# Designing a minibinder for sarcosine oxidase subunit gamma

The target is sarcosine oxidase subunit gamma from a Paracoccaceae bacterium.

Target sequence: MGYDVKIERNLLHALFDLKGSFKDLNSYMKEHIASLPEEPNSYVAHGTWKILYLGINHWILLAPIEEERDLLELLKPENCPDSISIVLISDTLKFFRINGVNANDIMSIASPLNLNTDAFTDNNATFSEVFGLKALIMRDGDGYQFGIDQSFGDMISDYLDLTIAT

Starting binder sequence: SRNPGITLNEIARFLAEEFGVTSKNFSDNGADLSDEELEEIARRSRERFDIDYLTKEKLKEAKSLDEMVEAVMEEVRR

Predicted structure:
Amino acid sequence: MGYDVKIERNLLHALFDLKGSFKDLNSYMKEHIASLPEEPNSYVAHGTWKILYLGINHWILLAPIEEERDLLELLKPENCPDSISIVLISDTLKFFRINGVNANDIMSIASPLNLNTDAFTDNNATFSEVFGLKALIMRDGDGYQFGIDQSFGDMISDYLDLTIAT
Amino acid sequence: SRNPGITLNEIARFLAEEFGVTSKNFSDNGADLSDEELEEIARRSRERFDIDYLTKEKLKEAKSLDEMVEAVMEEVRR
């Protein structure tokens, strides 16, 4: 009896690292894109774009990779005030998507975080761990996405294969 | 691999920026692009990424941007 899951291993995201106080960063973001979410460990969606609130003074803008150039032109990171930081980081993380009846079972093996639907709701996002490595984890419909340092992509992919082969 | 520095995102940027390829160009039947478009993508990808064997037929089979990018990367890694 194996796990009933679907794993997508090479999700292509544009990613912008957004750092600064809420006051300063939100003033800039409202003028260029959209307001930042104020609920910690959540995201809000704006069409195909998502803005994740991941920690103190730390958000990430996530979008389809084909929109990266347009987002660079909208955000104009080179024009941001000295009190905030906006950095393109699309190439630093590798994302996986896990769906299916047993998606929670796989994630519960992989992560110490309580990812049960009642505890990790539709708009939740946080840093935690996947197979002992720092990971960005977010709810994605009935399933999950997680991003890890791109250098560990093959190792994590292999661990997922081993986990589902039960 | 002939080109170990080439990434999936570089290939995706090339397809999106040079040819306007997005998620809207795919279905369960493969890529919704003309033979002329697919041939030009194949030719330009071979040139840009220094690969020998990418064909329009291989590109046509892709059902998503991710699959097309992976098809190109497969040839990069060959």
């Amino acid at each position: 009896m194996g796990y009933d899951v679907k794993i997508e291993r090479n999700l292509l995201h544009a990613l912008f690292d957004l750092k600064g106080s809420f006051k300063d960063l939100n003033s800039y973001m409202k003028e260029h894109i959209a307001s930042l979410p104020e609920e910690p460990n959540s995201y809000v969606a704006h069409g195909t774009w998502k803005i994740l609130y991941l920690g103190i003074n730390h958000w990430i803008l996530l979008a389809p990779i084909e929109e990266e150039r347009d987002l660079l032109e909208l955000l104009k990171p080179e024009n941001c005030p000295d009190s905030i930081s906006i950095v393109l980081i699309s190439d630093t993380l590798k994302f996986f998507r896990i769906n299916g009846v047993n998606a929670n079972d796989i994630m519960s093996i992989a992560s110490p975080l309580n990812l049960n639907t009642d505890a990790f709701t539709d708009n939740n996002a946080t840093f935690s761990e996947v197979f002992g490595l720092k990971a960005l984890i977010m709810r994605d419909g009935d399933g999950y996405q997680f991003g890890i340092d791109q250098s560990f992509g093959d190792m994590i992919s292999d661990y997922l294969d081993l986990t589902i082969a039960t | 691999s002939r080109n170990p520095g080439i990434t999936l995102n570089e290939i995706a940027r090339f397809l999106a920026e040079e040819f306007g390829v997005t998620s809207k160009n795919f279905s369960d039947n493969g890529a919704d692009l003309s033979d002329e478009e697919l041939e030009e993508i194949a030719r330009r990808s071979r040139e840009r990424f220094d690969i020998d064997y990418l064909t329009k037929e291989k590109l046509k089979e892709a059902k998503s941007l991710d699959e097309m990018v992976e098809a190109v990367m497969e040839e990069v890694r060959r």

All structures and binding effects described here are predicted by computation rather than measured in a laboratory.

## Glu17Leu

What happens when Glu17, in the binder's first helix, becomes leucine?

Result: Predicted affinity falls sharply. Glu17 rests against target Arg69, whereas the variant cannot be placed reliably on the target. An acid probably suits that positively charged neighbor better than a hydrocarbon does.

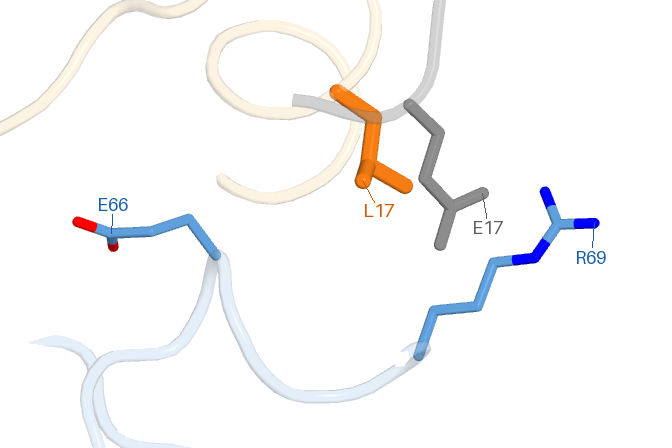
Glu17Leu near target Glu66 and Arg69, with the old side chain gray, the new one orange and target residues blue. Only one of the repeated predictions is pictured each time, with dashes for its possible hydrogen bonds; the text follows the consensus of the predictions, so the two can differ.

## Arg13Asp/Glu17Ala

How does the same helix respond to aspartate at 13 and alanine at 17?

Result: The pair is predicted to be strongly deleterious, leaving no dependable binding geometry. Binder Arg13 forms salt bridges with target Glu68 and Asp91, which aspartate would likely repel. Glu17 also changes, so neither replacement can be blamed alone.

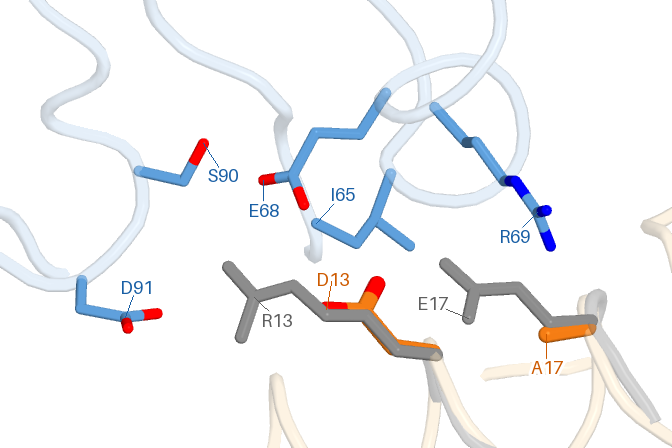
Arg13Asp/Glu17Ala laid onto the parent's pose, near target Glu68, Arg69 and Asp91.

## Asp66Glu

What does lengthening Asp66 to glutamate do in the binder's fourth helix?

Result: Computed binding goes up. Both acids lie against target Leu12, and binder Leu65 now joins them there. The extra methylene may let this helix settle more snugly. This variant becomes the parent sequence.

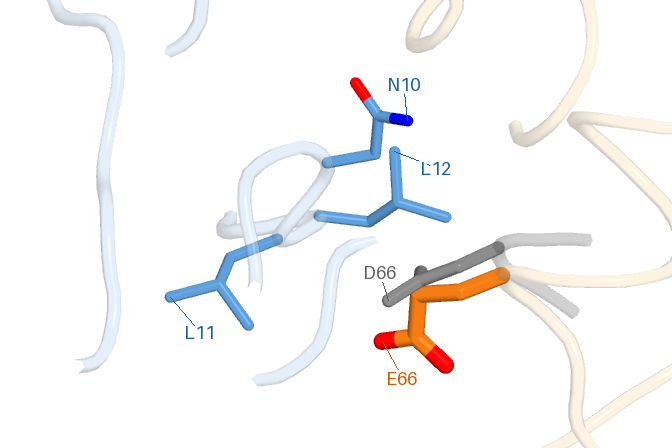
Asp66Glu beside target Asn10, Leu11 and Leu12.

## Ala12Leu

How does leucine fare in place of Ala12 in the binder's first helix?

Result: It is predicted to destabilize the complex severely. The alanine nestles against target Leu12 and Ile65, but with leucine no convincing arrangement emerges. The space seems too tight for a larger side chain, even a hydrophobic one.

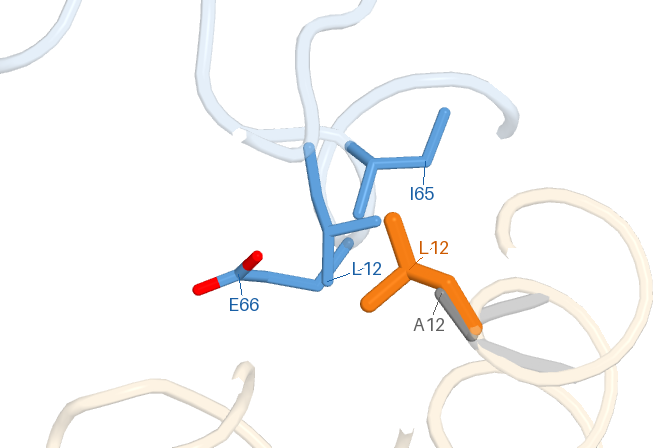
Ala12Leu laid onto the parent's pose, near target Leu12, Ile65 and Glu66.

## Ser23Pro

What follows when Ser23, in a binder loop, becomes proline?

Result: The modelled interface deteriorates. The backbone of Ser23 hydrogen-bonds to target Glu66, while proline, which lacks an amide hydrogen, merely leans on it. Binder Ala16 and Thr22 also lose touch with that glutamate, apparently outweighing a new salt bridge from binder Glu17 to target Arg69.

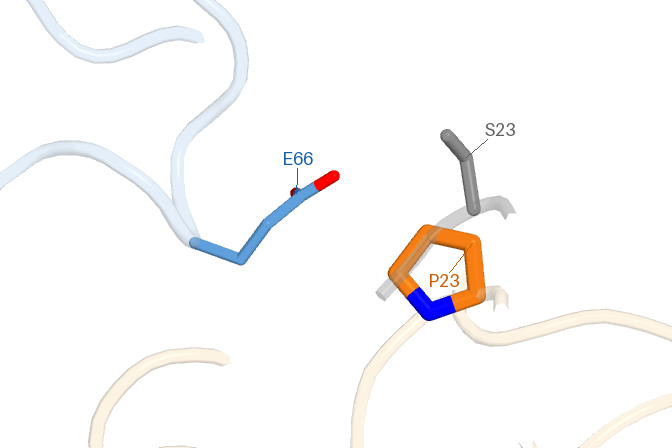
Ser23Pro beside target Glu66.

## Glu70Gln

What is the effect of exchanging Glu70, in the binder's fourth helix, for glutamine?

Result: The replacement is predicted to be neutral. Glutamate sits against target Asn10 and hydrogen-bonds to it, while glutamine only grazes it, suggesting that the bond contributes little. The parent sequence keeps Glu70.

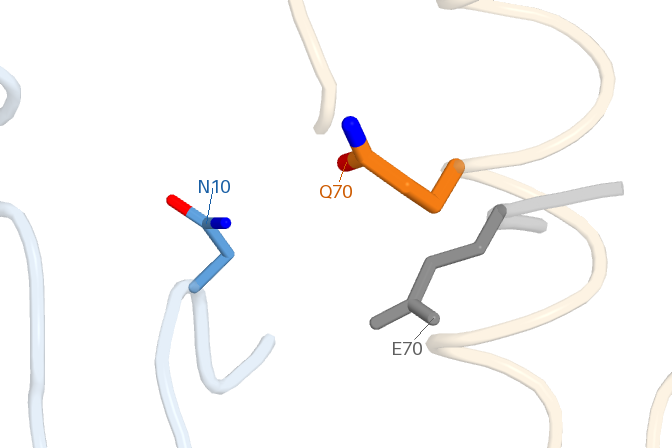
Glu70Gln beside target Asn10.

## Glu70Tyr

And what about tyrosine at that position?

Result: Computed binding goes down steeply. Tyrosine still contacts target Asn10, without the hydrogen bond, and binder Leu65 parts from target Leu12. Since glutamine loses the same bond harmlessly, the bulky ring is the likelier cause.

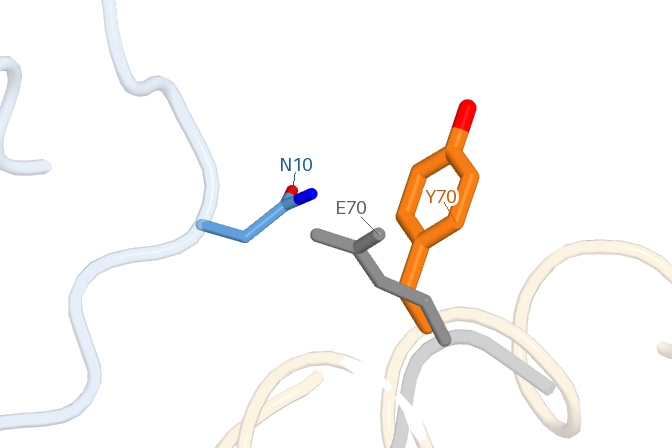
Glu70Tyr beside target Asn10.

## Arg13Asn

What happens if binder Arg13 alone changes, to asparagine?

Result: Predicted affinity falls a long way, and the binder's placement becomes uncertain. Short and uncharged, asparagine cannot reproduce the salt bridges to target Glu68 and Asp91.

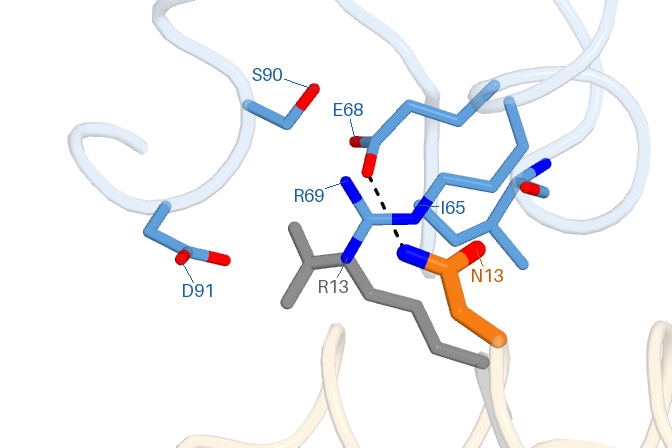
Arg13Asn near target Glu68 and Asp91.

## Leu65Trp/Glu66Ala

How does the binder's fourth helix take tryptophan at 65 with alanine at 66?

Result: Together they are predicted to destabilize the complex greatly. Both parent residues press on target Leu12, and the variant finds no credible fit. Tryptophan may crowd the site, or alanine may leave it uncovered; this variant cannot separate the two.

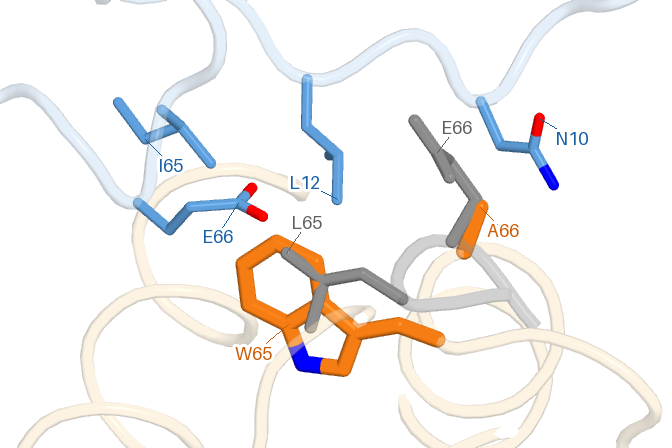
Leu65Trp/Glu66Ala near target Asn10, Leu12 and Ile65.

## Ser23Asn

What does asparagine do in place of Ser23 in the binder loop?

Result: Computed binding goes down. Asparagine hydrogen-bonds to target Glu66, but the backbone bond made by serine disappears. The geometry of the loop may matter more than simply having a polar partner.

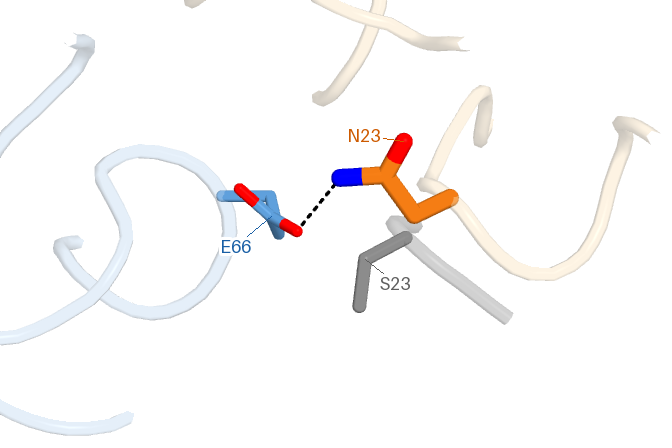
Ser23Asn beside target Glu66.

## Ser23Leu

How does leucine behave at the same loop position?

Result: Ser23Leu is predicted to be deleterious. Leucine only brushes target Thr48 and Glu66, and binder Leu65 loses contact with target Leu12. As with proline and asparagine, the backbone hydrogen bond is gone, a plausible common cause.

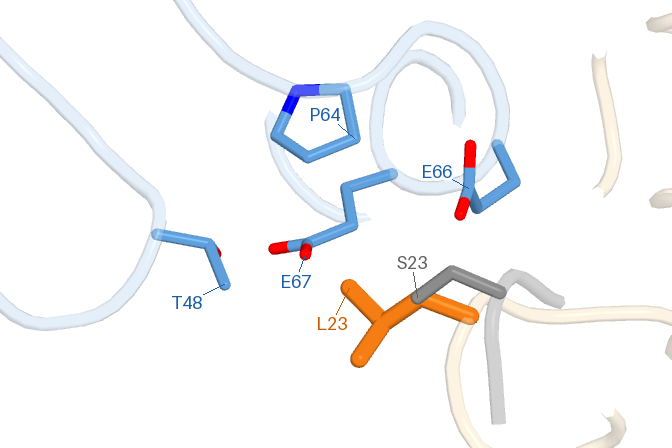
Ser23Leu near target Thr48, Glu66 and Glu67.

## Arg13Ile

What comes of putting isoleucine at binder position 13?

Result: The modelled interface deteriorates drastically, with no trustworthy pose remaining. A branched hydrocarbon offers no charge to target Glu68 and Asp91, the partners of arginine.

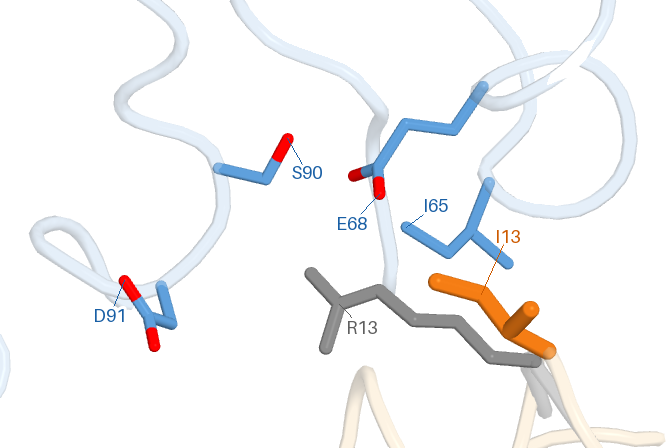
Arg13Ile near target Ile65, Glu68 and Asp91.

## Arg13Lys

And if binder Arg13 becomes lysine?

Result: Predicted affinity falls markedly. Lysine keeps the salt bridge to target Glu68 and touches target Ile65, but misses Asp91. Elsewhere, binder Glu17 gains a salt bridge to target Arg69, and binder Glu70 packs less against target Asn10. Positive charge alone seems insufficient: arginine's broad guanidinium group can span both acids.

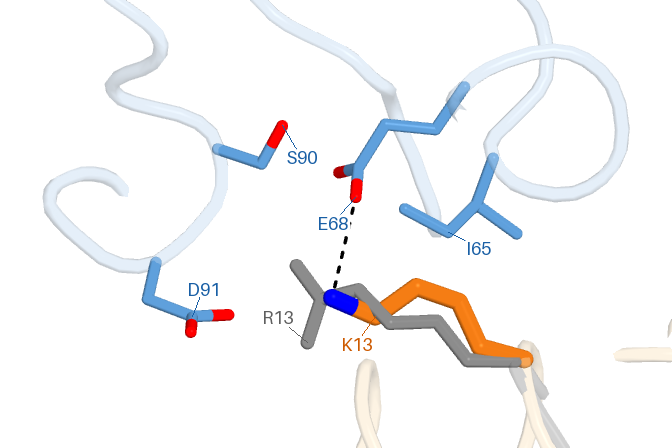
Arg13Lys near target Ile65, Glu68 and Asp91.

## Ala16Val

What does valine bring in place of Ala16 in the binder's first helix?

Result: Ala16Val is predicted to stabilize the complex. Like alanine, valine rests on target Glu66, while binder Glu17 stops packing against target Arg69. Valine may fill the space better, though the contacts alone do not explain the gain. It joins Asp66Glu in the parent sequence.

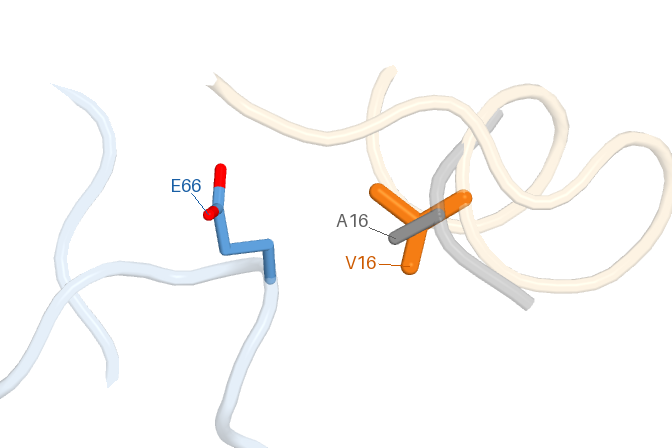
Ala16Val beside target Glu66.

## Leu8Met/Asn9Phe

How do methionine at 8 and phenylalanine at 9 affect the binder's first helix?

Result: The modelled interface improves, and both replacements are kept. Met8 lies on target Asn10, as leucine does. Asn9 hydrogen-bonds to target Asp91 and the backbone of Ser90, whereas Phe9 spreads across target Leu12, Ile65, Ser90 and Asp91. Binder Ala12 and Leu65 leave target Leu12, and binder Glu70 loses its hydrogen bond to target Asn10. Burying the ring may more than compensate, but neither replacement is tested alone.

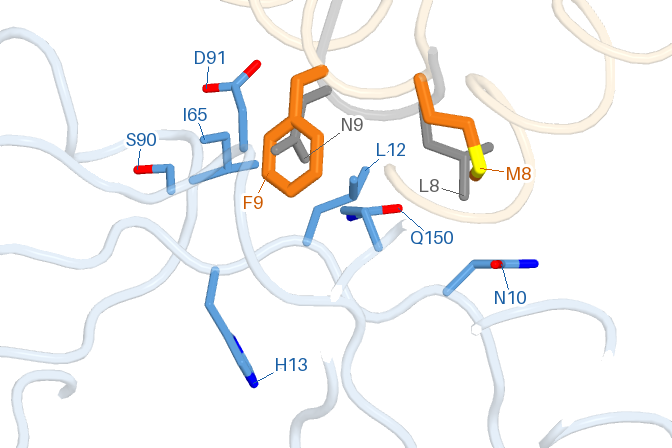
Leu8Met/Asn9Phe near target Asn10, Leu12, Ile65, Ser90 and Asp91.

## What this target wants from a binder

The best design carries Leu8Met/Asn9Phe/Ala16Val/Asp66Glu. It has a confidently modelled interface and far higher predicted affinity than the starting binder.

Final binder sequence: SRNPGITMFEIARFLVEEFGVTSKNFSDNGADLSDEELEEIARRSRERFDIDYLTKEKLKEAKSLEEMVEAVMEEVRR

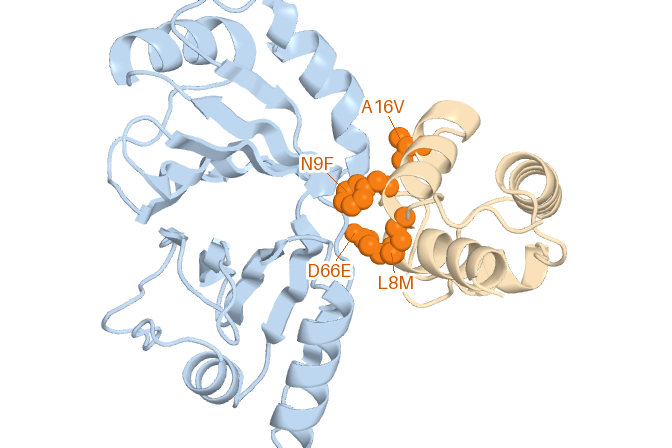
The final complex, with the target pale blue, the binder pale orange and side chains that differ from the start as orange spheres.

Along the binder's first helix, the predictions favor arginine at 13, bridging target Glu68 and Asp91, a small alanine at 12 against target Ile65, and valine at 16 on target Glu66. They also favor Met8 and Phe9 as a pair, covering target Asn10 and the patch around Leu12 and Ile65. Glutamate is preferred to leucine at binder position 17, although its contact with target Arg69 does not persist.

In the loop, binder Thr22 and Ser23 hold target Glu66, with serine bonding through both backbone and side chain in the final model. In the fourth helix, binder Glu66 and Val69 cover target Leu12, and the glutamate also touches target Leu11 and hydrogen-bonds to the Leu12 backbone. Binder position 70 accepts glutamate or glutamine.

The predictions argue against bulk at binder positions 12 and 70, the Leu65Trp/Glu66Ala combination, disturbing the Ser23 backbone bond, and replacing Arg13, even with lysine.